# Side-chain replacements in a nanobody against an acetyltransferase

The target was an acetyltransferase from Acetobacteraceae.

Target sequence: MTDAEILGAQAPKHAVIYRDGDAVGMLLPITTSVWEVHCGAASAMRGKAALAAFRRLLSEFWFDHPEVQELIGVMKSEHLCARYNAARLGFERVNTSPIAWPDGTVRETADYRMKRP

Starting nanobody, numbered sequentially along the chain: EVQLVESGGGLVQPGGSLRLSCAASGFIVSLNDVAWFRQAPGKEREGVSGIEASDGSTYYADSVKGRFTISSDNAKNTVYLQMNSLRPEDTAVYYCARLTFRSDDFLDESGYSYWGKGTLVTVSS

This is the structural model for those sequences.
């Protein structure tokens, strides 16, 4: 599967993409020190495997981008990369809002925040 | 908190010019893809112009090419839309927005999150 198929949309050209098997992390700067993360995994990928892959992706990101202090995650309620794994990765839920998604739907999404370990 | 505030709209005669501003706070304009959209009364919102963070590439709807110019002032964290040779069909509320997910069409609104409230442009005699 392509990165876009796993994410459900194409990344902007300036996005930083990490891949570990069928797990993908897309990271976009908001400011120099605060970045936004979007992630996905193929549906066949099991929860523990997806969590381990996301941990490896984030570890790579933190090493590659020492200037970044905080990640903000915006997650669809129904996605496998979702809320279920966010707490285990170290994210805390800070907000919920309706957001237009790339497929043209408006969905309840949750904002999650993680500081650099 | 991410905010975009549009300004510079108003009433102008056909053939006139306006410059719209999109002041951003909570994100750095030069690190992000930003675009202008517009919605005329009774019509769907449509893409007007955008600027891509990766290399500064600019995009324009066919209906505005040659008349509108997008630019940014990074010191002011602001994106501008210079609108020249205005026509009555340019009458609309103009919005700026920040891209999260790209489609094949950079000016497809479905990829944009974080929208301003808009500024009204009226072109009429």
């Amino acid at each position: 599967m392509t990165d876009a198929e796993i994410l459900g949309a194409q990344a902007p050209k300036h996005a930083v993409i990490y891949r570990d098997g069928d797990a993908v992390g897309m990271l976009l700067p908001i400011t120099t020190s605060v970045w936004e993360v979007h992630c996905g995994a193929a549906s066949a990928m099991r929860g523990k495997a997806a969590l381990a892959a996301f941990r490896r992706l984030l570890s790579e990101f933190w090493f590659d981008h020492p200037e970044v202090q905080e990640l903000i995650g915006v997650m669809k309620s129904e996605h496998l990369c979702a809320r279920y794994n966010a707490a285990r990765l170290g994210f805390e839920r800070v907000n919920t809002s309706p957001i237009a998604w790339p497929d043209g739907t408006v969905r309840e999404t949750a904002d999650y925040r993680m500081k650099r370990p | 908190e991410v905010q975009l505030v549009e300004s510079g709209g108003g009433l102008v005669q056909p053939g006139g010019s306006l410059r719209l501003s999109c002041a951003a706070s909570g994100f750095i304009v030069s690190l992000n893809d930003v675009a202008w959209f517009r919605q005329a009364p009774g019509k769907e919102r449509e893409g007007v112009s955008g600027i891509e963070a990766s290399d500064g590439s600019t995009y324009y709807a066919d209906s505005v090419k040659g008349r509108f110019t997008i630019s940014s002032d990074n010191a002011k964290n602001t994106v501008y839309l210079q609108m020249n040779s205005l026509r009555p069909e340019d009458t609309a509320v103009y919005y700026c927005a920040r891209l999260t997910f790209r489609s094949d069409d950079f000016l497809d609104e479905s990829g944009y999150s974080y929208w301003g409230k808009g500024t009204l442009v009226t072109v009429s005699s």

All structures and outcomes described here were computed predictions, not measurements.

## Step 1

Together, the binder replacements L31T and N32W in CDR1 and Y114H in CDR3 were predicted to be very harmful. In the parent, here the starting design, L31 packed against target P29 and T31, and N32 hydrogen-bonded to the target's P29 backbone. The variant could not be placed reliably, perhaps because threonine offered less nonpolar surface and tryptophan too much bulk.

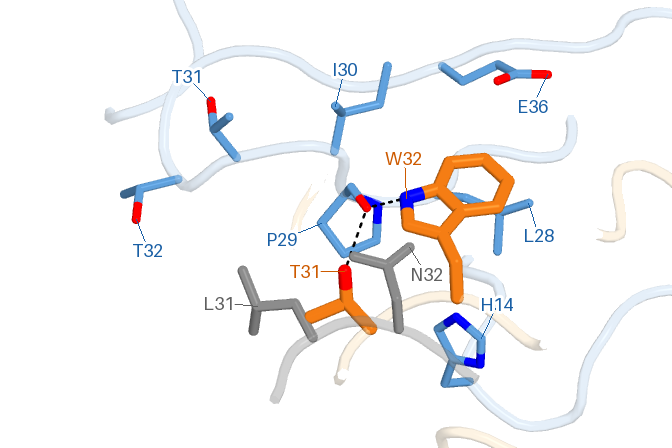
L31T and N32W near target H14 and P29–T32, with old side chains gray, new ones orange and target residues blue. In every panel, a dashed line is a polar contact in that particular model; some don't hold up in repeat predictions, and the text doesn't count them.

## Step 2

With I28D in CDR1 and L99K and R102M in CDR3, the nanobody was predicted to bind far more weakly. Its position became uncertain. I28 and L99 had rested on target T31 and P12, so putting charges at these hydrophobic contacts may have been costly. R102 had lain along target Q10 and K13.

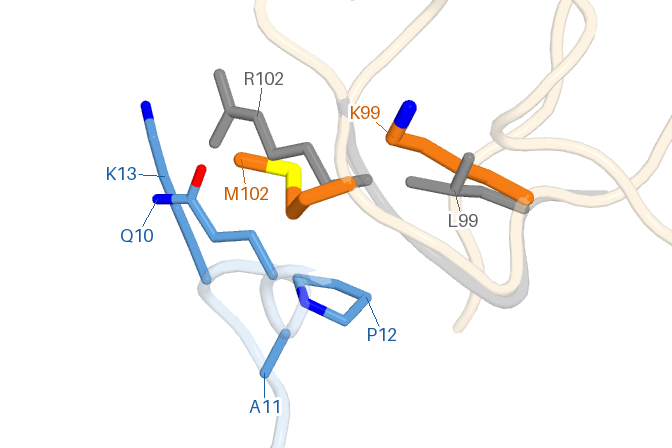
R102M and L99K beside target Q10–K13.

## Step 3

Combining D33T in CDR1 with R98K in CDR3 was predicted to do severe harm. No dependable binding arrangement emerged. D33 had only grazed the target, whereas R98 formed a salt bridge with target E36. Lysine kept the charge but may have lacked arginine's reach and hydrogen-bonding geometry.

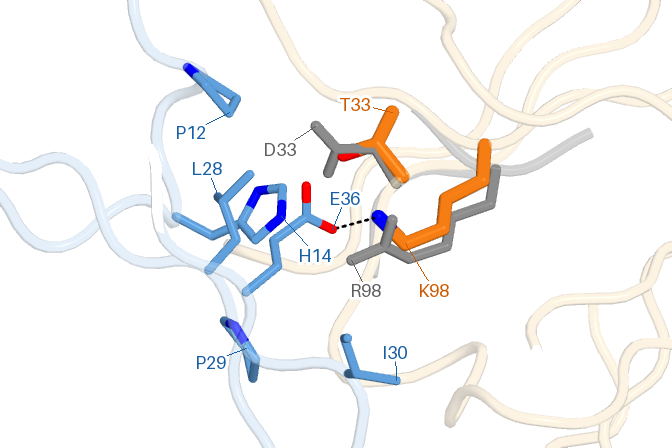
R98K and D33T with target P12, H14 and E36.

## Step 4

Predicted binding was much weaker with D33N, R98S and R102Y. Serine lost the salt bridge to target E36, and tyrosine lost both the packing and the backbone hydrogen bond at target Q10. Binder L99, T100 and D104 also lost contacts, suggesting that much of CDR3 had loosened.

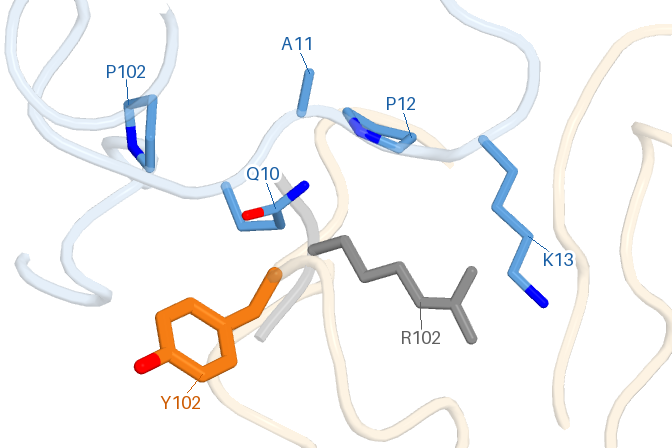
R102Y near target Q10–K13.

## Step 5

F27K and I28V in CDR1, with D104G in CDR3, were predicted to be highly harmful. The model gave no trustworthy placement. F27 had packed against target I30, a hydrophobic partner poorly suited to lysine, and glycine could not supply D104's side-chain hydrogen bond to target Q10. Either change might have contributed.

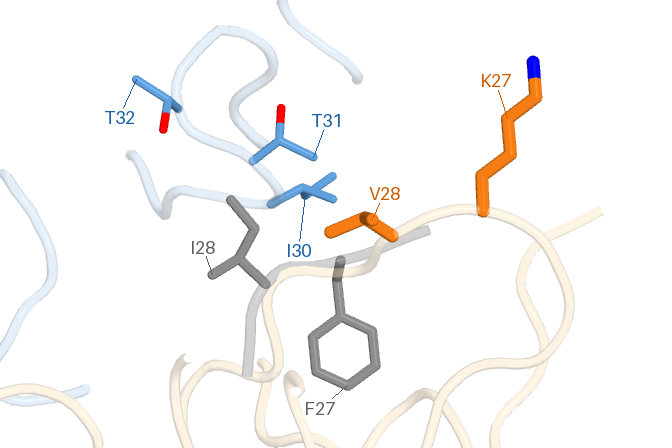
I28V and F27K near target I30–T32, with the variant overlaid on the parent's pose.

## Step 6

The CDR3 pair Y112F and Y114R was predicted to tighten binding, and the variant became the parent. Y112 had made no lasting contact, but phenylalanine packed against target H38, V74 and K76, plausibly because it had no hydroxyl to bury. Y114 had only brushed target E36, whereas arginine formed a salt bridge with target D111. The gain came despite binder L99 and D104 losing their contacts.

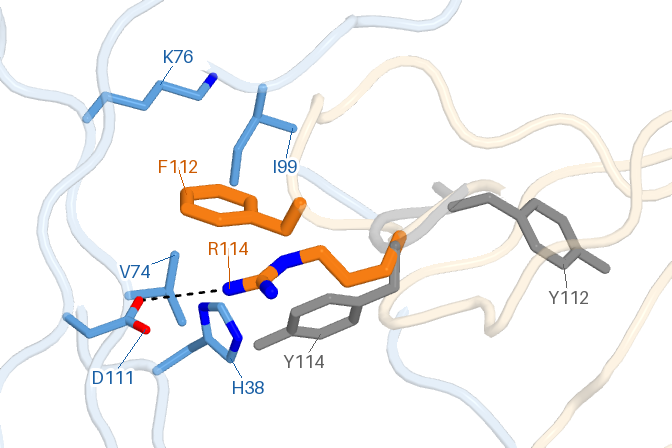
Y112F and Y114R with target H38, V74, K76, I99 and D111, the old binder overlaid on the new pose.

## Step 7

Introducing D33L and, in CDR3, S110Y was predicted to weaken binding sharply. The variant had no convincing position on the target. D33 had scarcely reached target P12 and H14, and S110 had no stable partner, so the old contacts did not explain the loss.

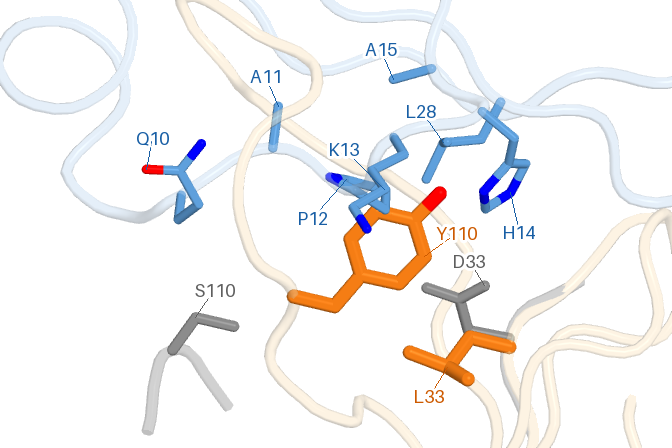
S110Y and D33L near target Q10–A15, with the variant overlaid on the parent's pose.

## Step 8

D33E, R102S and S113Q were predicted to be harmful as a set. Serine preserved the backbone hydrogen bond to target Q10, and CDR3's new glutamine merely skimmed target A100–P102. Elsewhere, binder L31 lost its hydrogen bond to target H14 and binder S54 left target K13, hinting at an indirect cost.

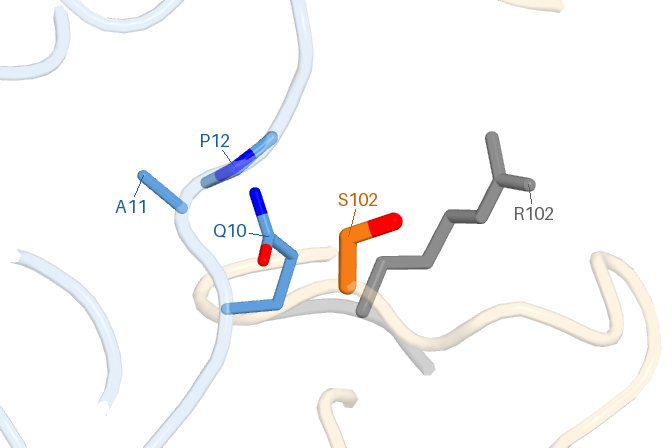
R102S beside target Q10–P12.

## Step 9

I28V with R114K was predicted to be harmless but brought no gain, so the parent was kept. Valine retained isoleucine's backbone hydrogen bond to target I30 and its packing on target T31. Lysine lost the salt bridge to target D111, which suggested that this bridge was dispensable.

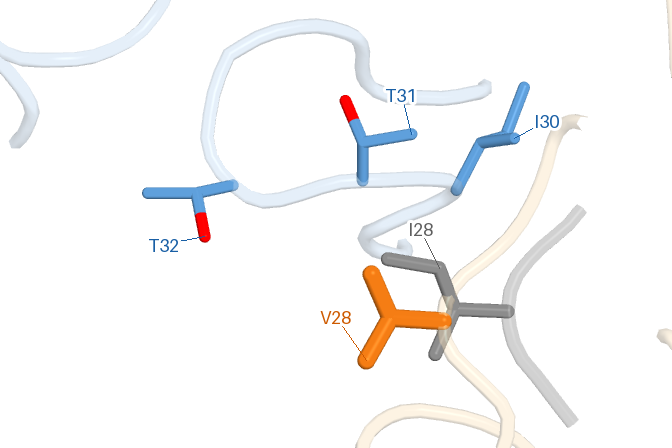
I28V against target I30–T32.

## Step 10

The variant carrying F101V and R102Y in CDR3 was predicted to bind more weakly. F101 had spanned target L7, A9, M26 and H38, while the smaller valine reached only A9 and M26. Tyrosine kept the backbone bond to target Q10 and added packing on target P12, apparently too little to compensate.

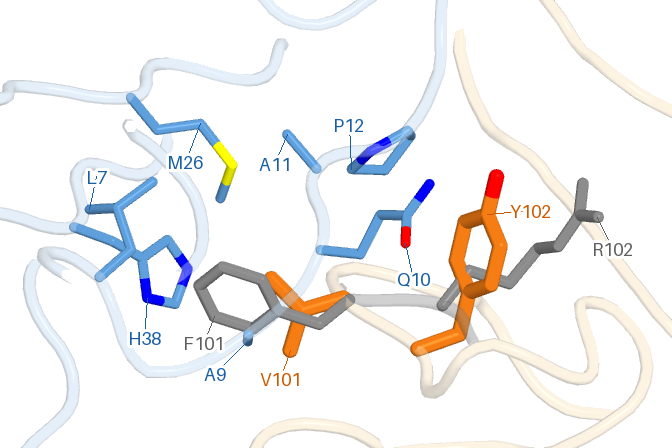
F101V and R102Y among target L7, A9–P12, M26 and H38.

## Step 11

A53I in CDR2, with T100V and G111P in CDR3, was predicted to be helpful, and all three were carried forward. Isoleucine packed on target H14, as alanine had. Valine, shaped like threonine but nonpolar, kept target H38 and added target L28, a fitting hydrophobic partner. Proline made no persistent contact but may have stiffened the loop. Binder N32 also gained a hydrogen bond to the target's I30 backbone.

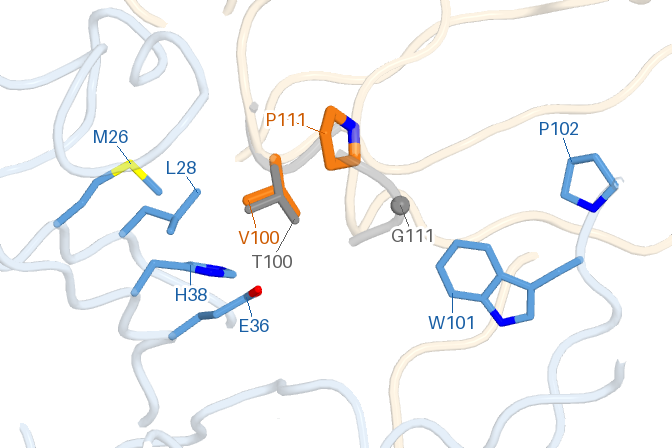
T100V and G111P with target L28, H38, W101 and P102.

## Step 12

Pairing D33S with R102Y was predicted to be harmful. Serine, like aspartate, hardly met the target. Tyrosine removed a positive charge near target K13 and packed on target P12, but gave up the backbone bond to target Q10. Binder E52 also lost its salt bridge with K13, so the polar losses may have outweighed the new packing.

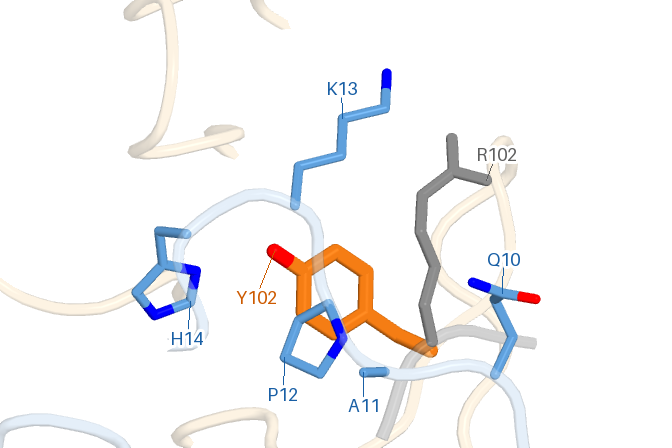
R102Y alongside target Q10–H14.

## Step 13

Far weaker binding was predicted for D33E with F112G. Glutamate remained at the fringe, while glycine removed the ring that had packed on target H38 and V74, probably leaving a gap. The salt bridge from binder E52 to target K13 vanished too, and new contacts with target P29, W101 and P102 did not make up the difference.

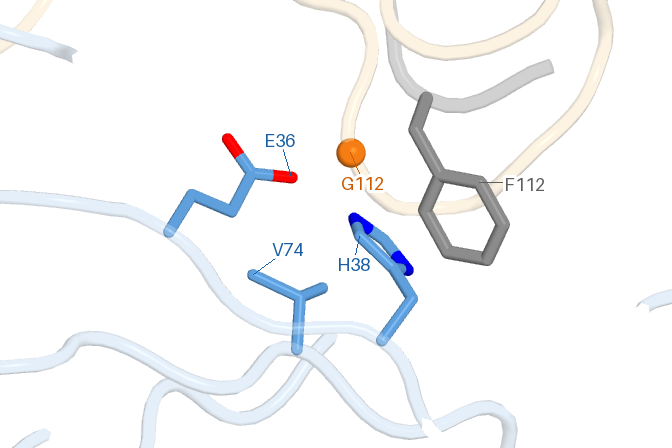
F112G near target E36, H38 and V74.

## Step 14

S54D in CDR2 and V100Y were jointly predicted to be very harmful. Aspartate lay against target K13, as serine had, without forming a salt bridge. Tyrosine reached target M26 and E36 as well as L28 and H38, yet binder N32 and F101 each lost a contact. The large ring may have crowded its site.

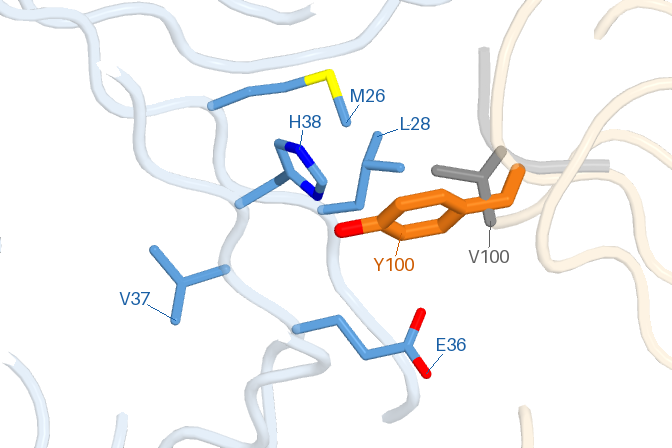
V100Y among target M26, L28, E36 and H38.

## Step 15

With R98T and F112L, predicted binding fell steeply. Threonine lost arginine's salt bridge to target E36 and its hydrogen bond to the target's P29 backbone. Leucine only brushed the surface where phenylalanine had packed. The nanobody shifted, and binder R114 paired with E36 instead, without restoring predicted binding.

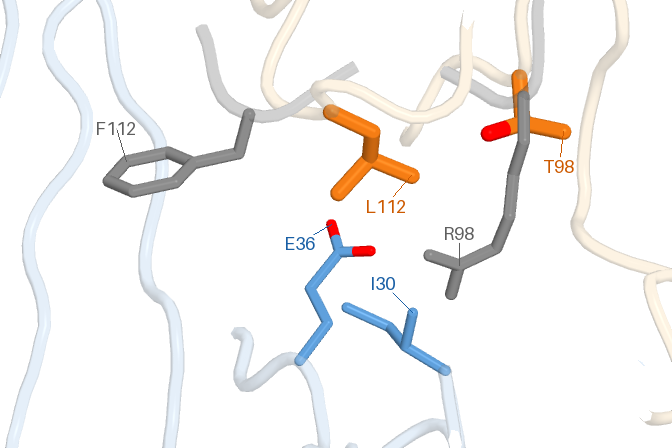
F112L and R98T near target I30 and E36, the old binder overlaid on the new pose.

## Step 16

The CDR3 replacements E109P and S113T were predicted to help, and both were kept. Neither old residue had a consistent partner. Proline packed against target P102, a nonpolar ring likely to suit it better than glutamate, and threonine lightly touched target I99 and A100. Binder F112 gained target M75, although binder F101 lost target L7.

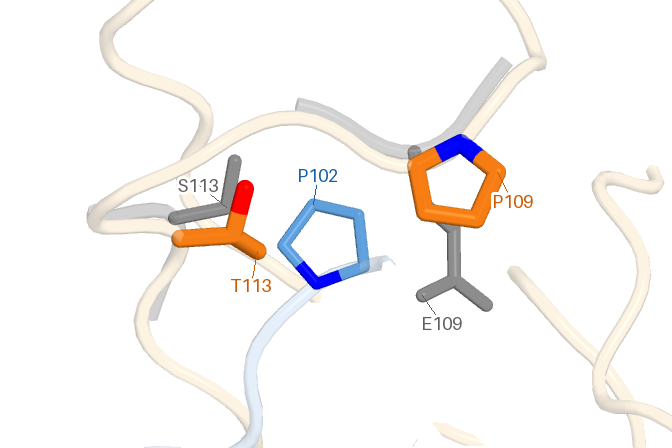
E109P and S113T near target P102.

## What the predictions favored

The best design came from step 16 and carried A53I, T100V, E109P, G111P, Y112F, S113T and Y114R. It had a confidently modelled interface and was predicted to bind far more tightly than the starting nanobody.

Final sequence: EVQLVESGGGLVQPGGSLRLSCAASGFIVSLNDVAWFRQAPGKEREGVSGIEISDGSTYYADSVKGRFTISSDNAKNTVYLQMNSLRPEDTAVYYCARLVFRSDDFLDPSPFTRWGKGTLVTVSS

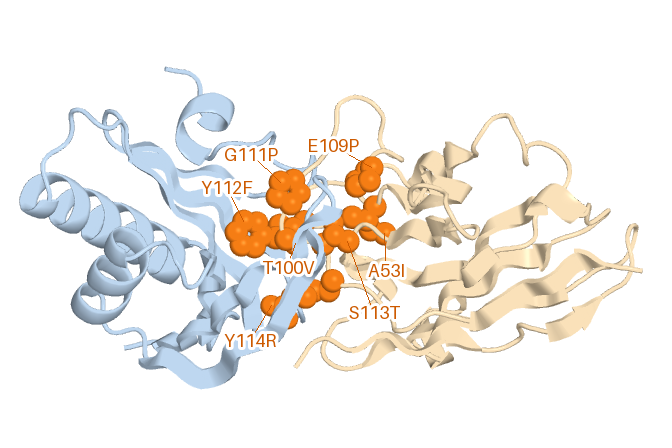
The final complex, with the target pale blue, the binder pale orange and side chains differing from the start as orange spheres.

Because replacements always came in groups, individual preferences remained inferences. The predictions favored a nonpolar CDR3 face around target H38: compact valine at binder position 100 and phenylalanines at 101 and 112. Binder P109 and P111 ended up packed against target P102. In CDR1, hydrophobic residues at 27, 28 and 31 covered target P29–T32, with valine tolerated at 28.

The favored polar anchors were binder R98 with target E36, binder E52 with target K13, and backbone bonds from binder I28 and R102 to target I30 and Q10. Every variant that replaced binder R98, R102 or D33 fared worse, although D33's sparse contacts offered no explanation. The predictions also argued against shrinking the binder's rings at 101 and 112, placing a bulky residue at 100, or adding charge at its hydrophobic CDR1 contacts.